The surface that the binder covered on its target, a DUF4168 domain-containing protein from Rufibacter, was mostly helical, with aromatic and aliphatic side chains lying among charged ones. The binder was a 91-residue minibinder that met it with two helices. All structures and binding outcomes here are computed predictions, with no experimental measurement behind them.

Target sequence: MIISLKNMGKSTFIAFFLFFSLWCSTGFAQKATPSERMADRLTQEMGAALNLPEGTLIQVKKYNRERLSKLMALSTQAHQLRPRDLELRVDEVEQHYNQRMFSLLNAQQYIQYKRFRENRVEFTRPSQALASAMGRLN

Starting binder sequence: MSLSELLYQLQIQESYLQAKKRYLLRRRRAAQGDDDEEEEDEEDEEDEEEYEEEEEDDEDEDFEDIEEKIRFVRAQLRIVRALISMAKSAL

Computed backbone of the complex, before any changes:
């Protein structure tokens, strides 16, 4: 079977981003959008995991909403960007977010924040999950 | 669309992009004449099923075209993985 990478990418992208458009569709900007609620839940989890005070959480919520909004916009625009431009814009979003977190958090909180991110990027790969399940007798 | 369905679709997209990345890395290695170095392994685990699709319309693909395709897929993976992380928090 011969599958064009261009056609495969377009079909998967279009279906995926049609779902995103429906999910993000709202009538008024005053209510939290579905994506903002997702960022707000991340903020709650970060506050519990890192033991952040409420004043810090208010700023983390703002930064998480900004990051999510920008990443979703890049997702919808990705096919219209040159690969280098997409890479640079993703770098800009993540660098901006990390700089704001670095400025907001004290040294201990920042170390815990980095650990929190590492744990969340962990192992969603099926082969590693399968190896763990098959290798365990305990 | 529910959040669980969004997470499921994001995970499918991640799997597709990861497979595409591995395919492009193999093509880059072949184009470089195979110096037998390990590919950069940012969680590039061995897939349980190596899948390779060959495209006949890429008769003389330039090495830089492969590099640009890899760059694109890597950037997309970064976005998708960040969205997955946030969606898992919302569940």
């Amino acid at each position: 079977m011969i599958i064009s990478l261009k056609n495969m990418g377009k079909s998967t992208f279009i279906a995926f981003f049609l779902f995103f458009s429906l999910w993000c569709s709202t009538g008024f900007a005053q209510k939290a959008t579905p994506s903002e609620r997702m960022a707000d839940r991340l903020t709650q989890e970060m506050g519990a995991a890192l033991n952040l005070p409420e004043g810090t959480l208010i700023q983390v919520k703002k930064y998480n909403r900004e990051r999510l909004s920008k990443l979703m916009a890049l997702s919808t625009q990705a096919h219209q960007l040159r690969p280098r431009d997409l890479e640079l814009r993703v770098d800009e979003v993540e660098q901006h977010y990390n700089q704001r977190m670095f400025s907001l958090l004290n040294a201990q909180q920042y170390i815990q924040y980095k650990r929190f991110r590492e744990n969340r990027v962990e192992f969603t790969r099926p082969s590693q999950a399968l190896a763990s399940a098959m290798g365990r007798l305990n | 669309m529910s959040l669980s369905e969004l997470l499921y679709q994001l995970q499918i997209q991640e799997s597709y992009l990861q497979a595409k990345k591995r395919y492009l890395l193999r093509r880059r290695r072949a184009a470089q004449g195979d110096d037998d170095e390990e590919e950069e392994d940012e969680e590039d685990e061995e897939d349980e099923e190596e899948y390779e699709e060959e495209e006949e319309d890429d008769e003389d693909e330039d090495f830089e075209d492969i590099e640009e395709k890899i760059r694109f897929v890597r950037a997309q993976l970064r976005i998708v993985r960040a969205l997955i992380s946030m969606a898992k928090s919302a569940l």

At the start, the binder's first helix lay against the target's Phe16, Phe19, Phe20 and Trp23. Its second helix ran from the target's Pro83 and Glu87, past Leu71 and Leu74, to Met38 and Leu42. Each variant carried mutations in the binder and was compared with the incumbent, the best design up to that point.

F72I+Q76L ranked far lower than the starting design. The binder's Phe72 had rested against the target's Ala78, Pro83 and Leu86, and its Gln76 against Phe13. The variant could not be placed on the target with confidence, so neither the lost ring nor the lost amide could be singled out.

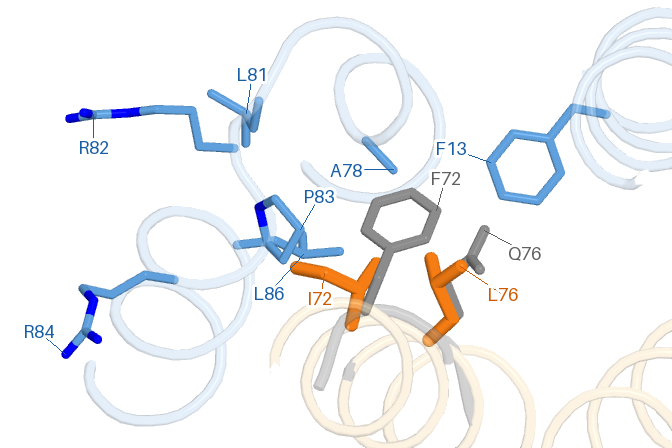
F72I+Q76L overlaid on the earlier pose near target Phe13, Ala78, Pro83 and Leu86, with old side chains gray, new ones orange and target residues blue. The close-ups each come from a single predicted structure, whose polar contacts are dashed; only those that persist from model to model count as bonds in the text.

L3I ranked higher and became the incumbent. Leu3, in the first helix, had leaned on the target's Met38. The isoleucine only grazed it, while the binder's Leu6 gained contact with that methionine. Moving the side chain's branch point may have let the neighboring hydrophobic residues settle together better.

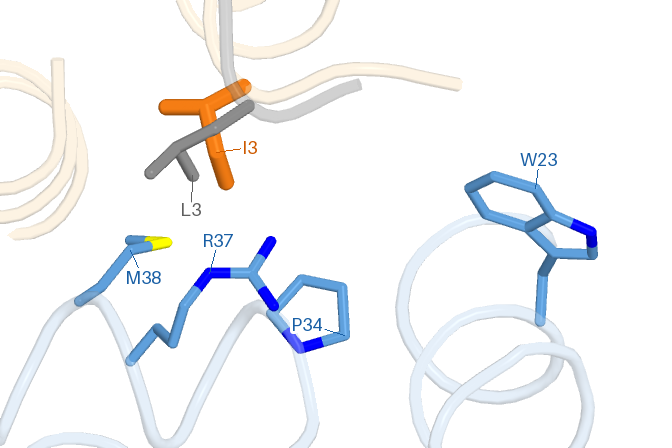
L3I beside target Trp23, Pro34, Arg37 and Met38.

E54Y+A82S ranked far lower. Loop position 54 made little contact as either residue. Ala82, in the second helix, had lain just within reach of the target's Arg67 and Leu71, whereas the serine hydrogen-bonded to the backbone of Glu122. The binder moved, losing contacts with the target's Val90 and Leu42 and a backbone hydrogen bond to Arg120. The new bond apparently came with a poorer overall fit.

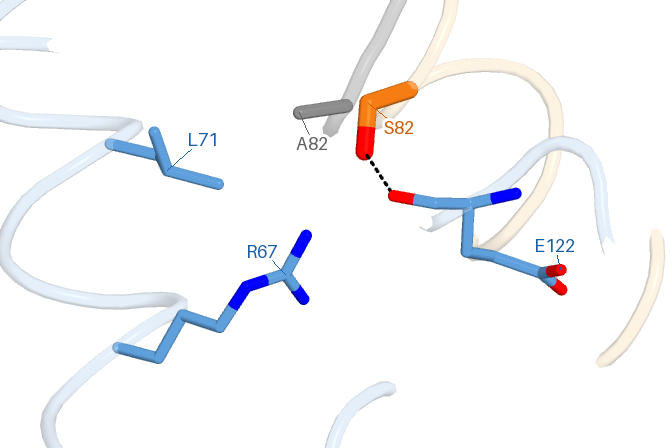
A82S with target Arg67, Leu71 and Glu122, the old binder superimposed on the new pose.

F72T+A75L also fell far below the incumbent. The binder's Phe72 had by now spanned the target's Ala78, His79, Pro83 and Leu86, and threonine retained only Pro83. Leucine at 75 met the same target residues as alanine, Leu86 and Glu87, but the binder repositioned and its Leu10 left the target's Phe16. Lost coverage at 72, crowding at 75, or both could have been responsible.

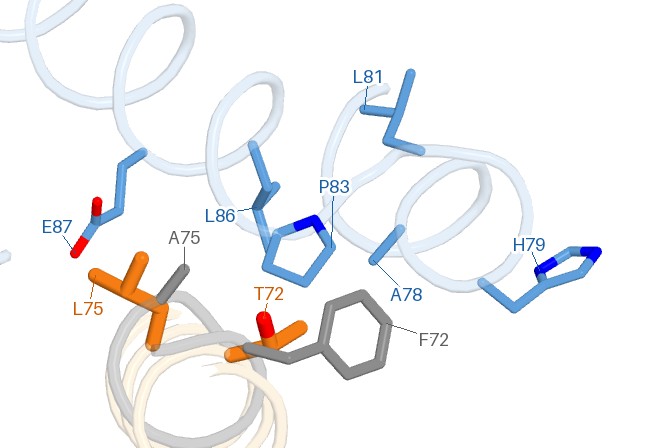
F72T+A75L among target Ala78, His79, Pro83, Leu86 and Glu87.

With A75R+A82L, the ranking was again far lower. Both mutations enlarged alanines in the second helix, one facing the target's Leu86 and Glu87 and the other near Arg67 and Leu71. No reliable complex emerged. Arginine might in principle have paired with Glu87, but these positions may have lacked room for long side chains.

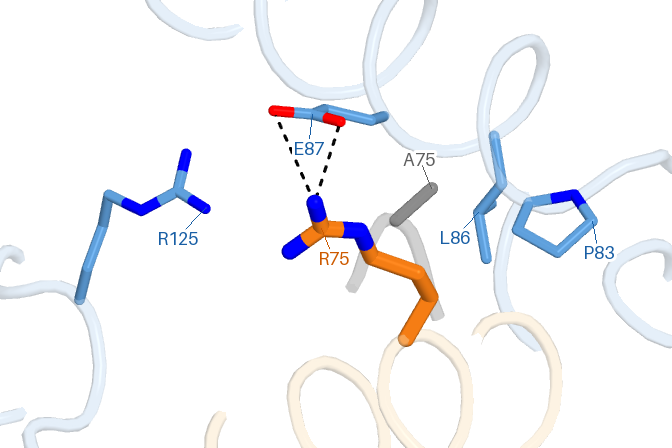
A75R near target Pro83, Leu86, Glu87 and Arg125.

L6M+Q9M ranked lower. In the first helix, Leu6 had touched the target's Phe16, Phe20 and Met38, and methionine exchanged Phe16 for Trp23. At position 9, methionine kept the glutamine's contact with target Phe16 and added Phe19. Flexible, nonpolar side chains often suit aromatic surfaces, and these contacts did not explain the decline.

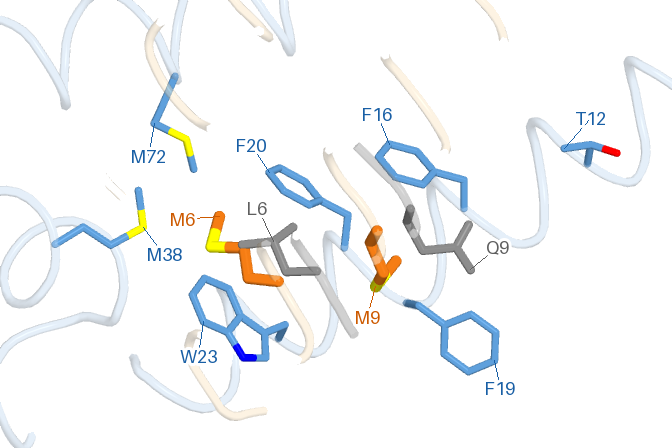
L6M+Q9M against target Phe16, Phe19, Phe20, Trp23 and Met38.

E54D+F72H ranked higher, and both mutations were carried forward. Asp54 had no consistent contact with the target. His72 preserved the phenylalanine's contacts with the target's Ala78, Pro83 and Leu86, gave up His79, and hydrogen-bonded to the backbone of Ala78 and Leu81. As the binder adjusted, its Gln76 reached target Ala78 and its Ala87 reached Met38. A flat ring with polar nitrogens plausibly suited this place where a target helix gave way to a loop, although F72H was never tested alone.

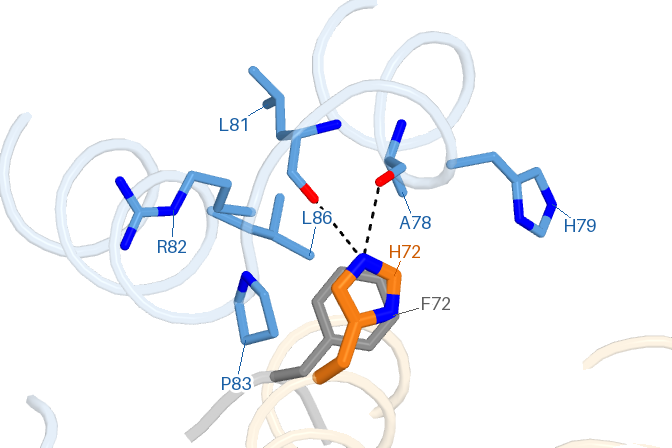
F72H beside target Ala78, Leu81, Pro83 and Leu86.

On its own, R71L ranked far lower. The binder's Arg71 had lain along the target's Pro83 and formed a salt bridge with Glu87. Leucine could not pair with the acid and only skimmed that surface, and the neighboring His72 lost its contact with target Leu86. The arginine's charge and reach therefore seemed to secure this end of the second helix.

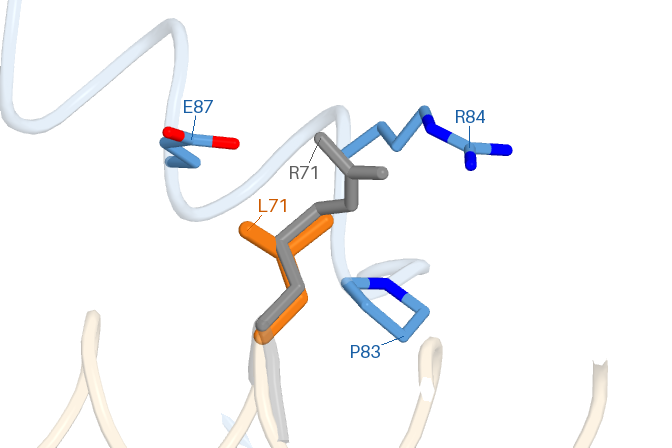
R71L with target Pro83, Arg84 and Glu87, the old binder superimposed on the new pose.

Q76V+R81K ranked far below the incumbent. Gln76 had sat against the target's Ala78, while the shorter valine came only marginally close to Ala78 and Leu86. Binder position 81 brushed target Val121 as either arginine or lysine. Such small contact changes did not account for so large a drop, though valine's weak preference for helices may have contributed.

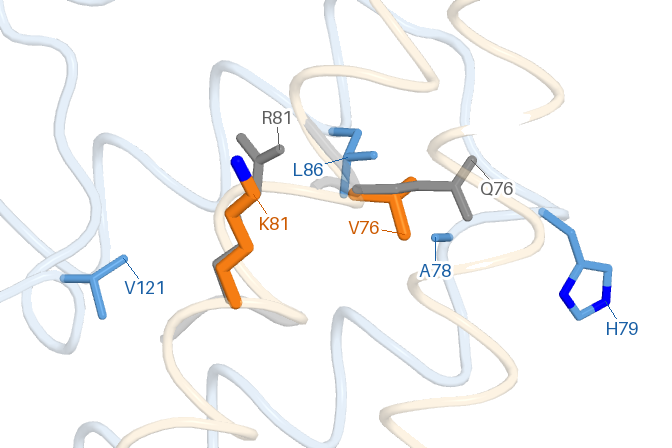
Q76V+R81K near target Ala78, His79, Leu86 and Val121.

A75V, a single mutation, ranked lower. Valine kept the alanine's contact with the target's Leu86 and added Glu87. However, the binder's Arg71 lost its salt bridge to Glu87, and its Arg78 came away from target Val90. Even modest extra bulk at 75 appeared to displace useful neighbors, in keeping with the earlier leucine and arginine variants.

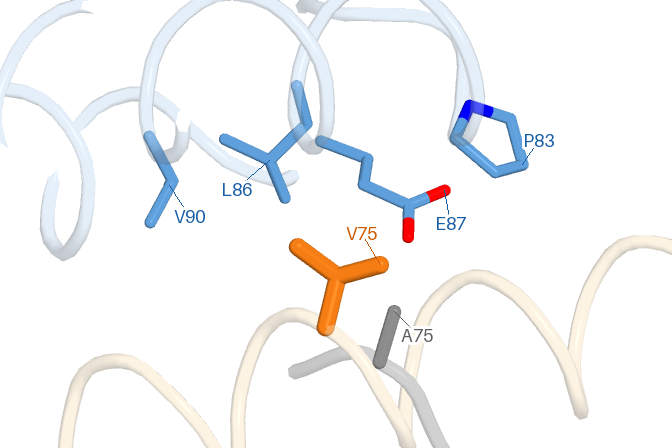
A75V with target Pro83, Leu86, Glu87 and Val90, the old binder superimposed on the new pose.

For H72Q+A90E the ranking was far lower, and the predicted placement was unreliable. Glutamine can form hydrogen bonds, but it lacks the ring that His72 had set against the target's Pro83 and Leu86. Glutamate added size and charge where the binder's Ala90 had nestled against target Met38 and Arg41. Either could have done the damage.

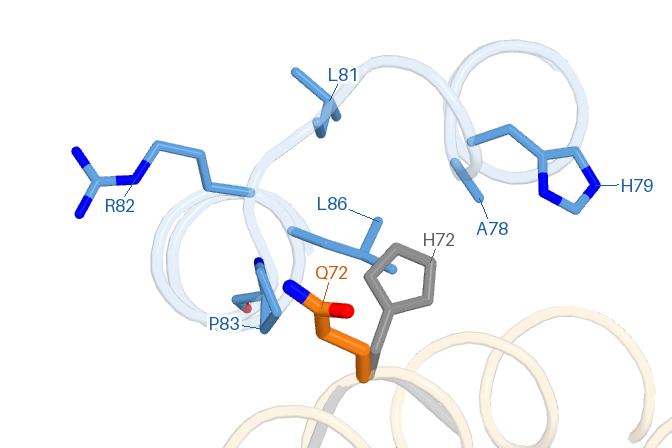
H72Q overlaid on the earlier pose near target Ala78, Leu81, Pro83 and Leu86.

L83N ranked far lower too. The binder's Leu83 had contacted the target's Met72 from the middle of the second helix, and with asparagine there the complex lost any well-defined arrangement. A polar amide was probably costly to bury in such hydrophobic surroundings, and it may also have weakened the helix.

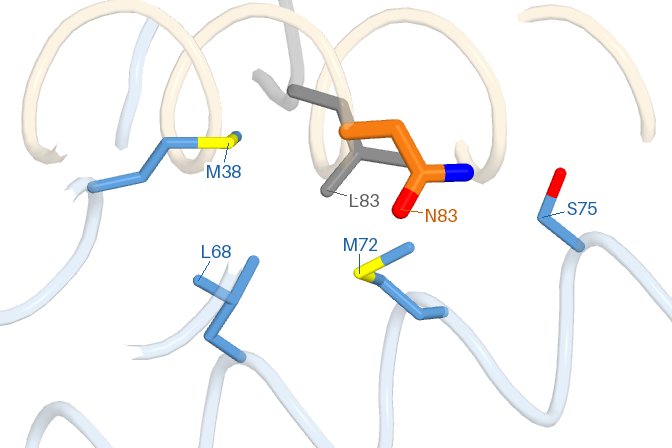
L83N overlaid on the earlier pose among target Met38, Leu68, Met72 and Ser75.

I3N+Q76T came out far lower in the ranking. In the incumbent, Ile3 had covered the target's Pro34, Arg37 and Met38, and Gln76 had met Ala78. The variant gave no trustworthy contacts to compare. It combined a polar residue at a hydrophobic contact with another short, branched residue at 76, and their effects could not be separated.

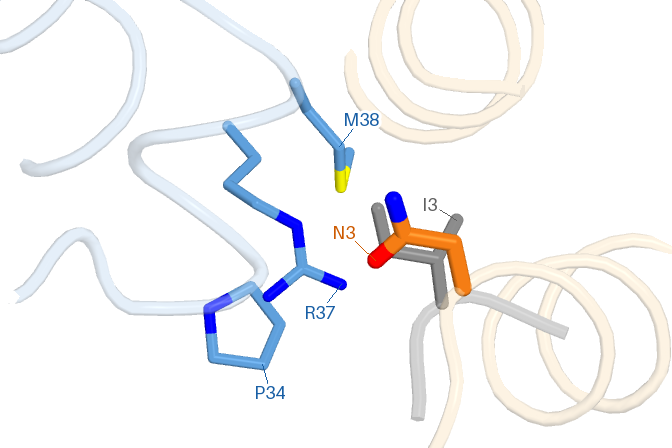
I3N overlaid on the earlier pose beside target Pro34, Arg37 and Met38.

I3E+A90E ranked lower. Glu3 stayed against the target's Arg37 and Met38, lost Pro34 and formed a salt bridge with Arg41. Glu90 abandoned the alanine's contacts with target Met38 and Arg41 and ended up loosely near Glu45 and Phe123, with the binder sitting differently overall. The new ion pair apparently could not make up for the disturbed fit around Met38.

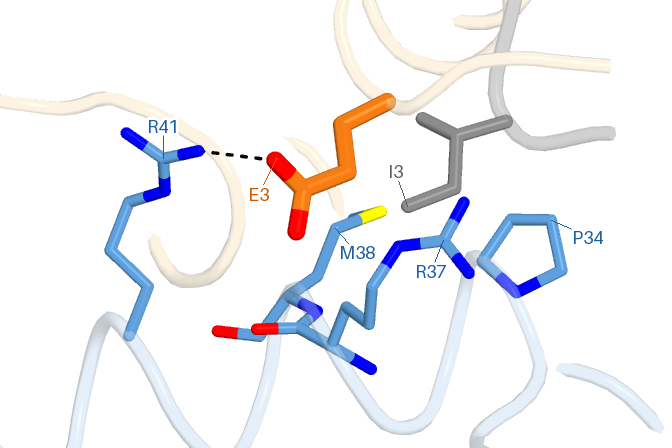
I3E with target Pro34, Arg37, Met38 and Arg41.

E68D+S89I ranked higher and replaced the incumbent. The binder's Asp68 made firmer contact with the target's Pro83 than the glutamate had. Near the end of the second helix, Ser89 had hydrogen-bonded to target Glu45. Isoleucine gave up that bond and fitted against Leu42, Glu45, Phe116 and Arg120. The binder's Ile3, Leu83 and Met86 also gained contacts, with target Arg41, Leu71 and Arg67 respectively. Filling a partly hydrophobic hollow was a likely source of the gain, but Asp68 may have shared in it.

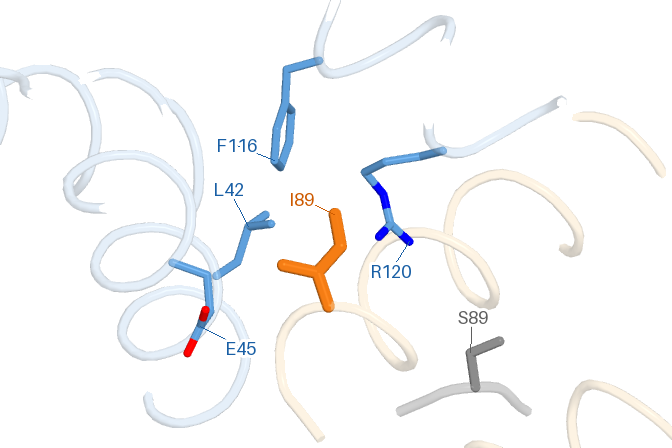
S89I with target Leu42, Glu45, Phe116 and Arg120, the old binder superimposed on the new pose.

Q13R+I79K ranked far lower, with no dependable placement on the target. The binder's Gln13 had touched target Phe16, and its Ile79 had been surrounded by Leu71, Leu74, Ser75 and Val90. Both mutations put positive charge against nonpolar surface. Lysine at the more enclosed position 79 was the likelier problem, though it was not isolated.

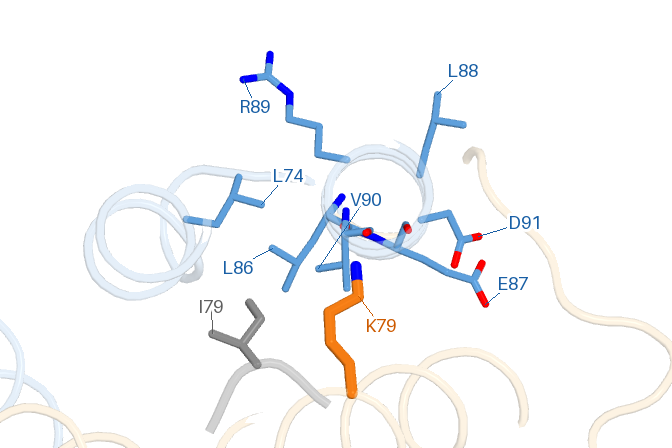
I79K overlaid on the earlier pose near target Leu74, Leu86, Glu87, Val90 and Asp91.

L6I+L17F ranked about level with the incumbent and was not kept. Leu6 had contacted the target's Trp23, Met38 and Met72, whereas isoleucine turned to Phe20. Binder position 17 made no lasting contact before or after. One hydrophobic arrangement seemed to substitute for another.

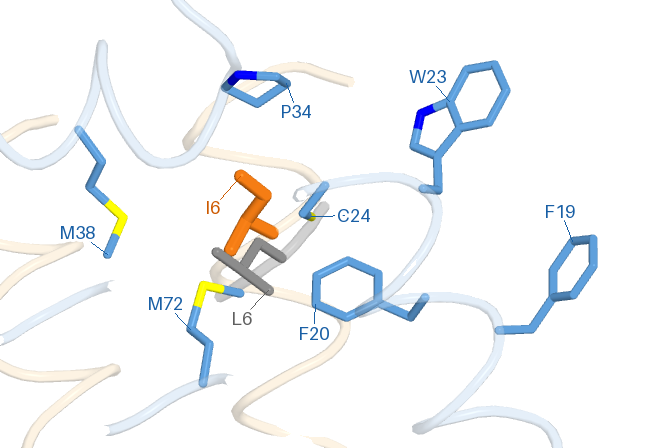
L6I among target Phe20, Trp23, Met38 and Met72.

The best design overall carried L3I+E54D+E68D+F72H+S89I. It ranked far higher than the starting design, and its interface was predicted with confidence.

Final binder sequence: MSISELLYQLQIQESYLQAKKRYLLRRRRAAQGDDDEEEEDEEDEEDEEEYEEDEEDDEDEDFEDIEDKIRHVRAQLRIVRALISMAKIAL

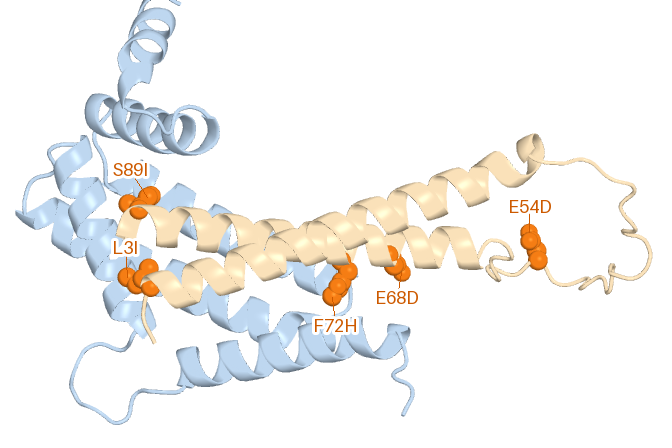
The final complex, with the target pale blue, the binder pale orange and the side chains that differ from the start as orange spheres.

On this target, the predictions favored a second helix with a hydrophobic middle and polar anchors at one end. The binder's Ile79, Leu83 and Met86 covered the target's Leu68, Leu71, Met72 and Leu74, and Ile89 extended that face to Leu42 and Phe116. The anchors were the binder's Arg71, paired with target Glu87, and His72, whose ring combined surface contact with hydrogen bonds to the target's backbone. The binder's Arg78 also paired with target Asp91, though it was never varied. In the first helix, the predictions favored isoleucine at 3 beside target Met38, and accepted leucine or isoleucine at 6 against the aromatic patch.

The changes to avoid, as predicted by single mutations, were removing the binder's Arg71, making its Leu83 polar and enlarging its Ala75. Paired mutations gave weaker grounds for keeping the binder's Ala82 and Ala90 small, retaining Gln76 and a ring at 72, and keeping charge out of position 79. A new hydrogen bond or salt bridge was not enough when the surrounding fit suffered, and the predictions favored designs that added contact while leaving those anchors in place.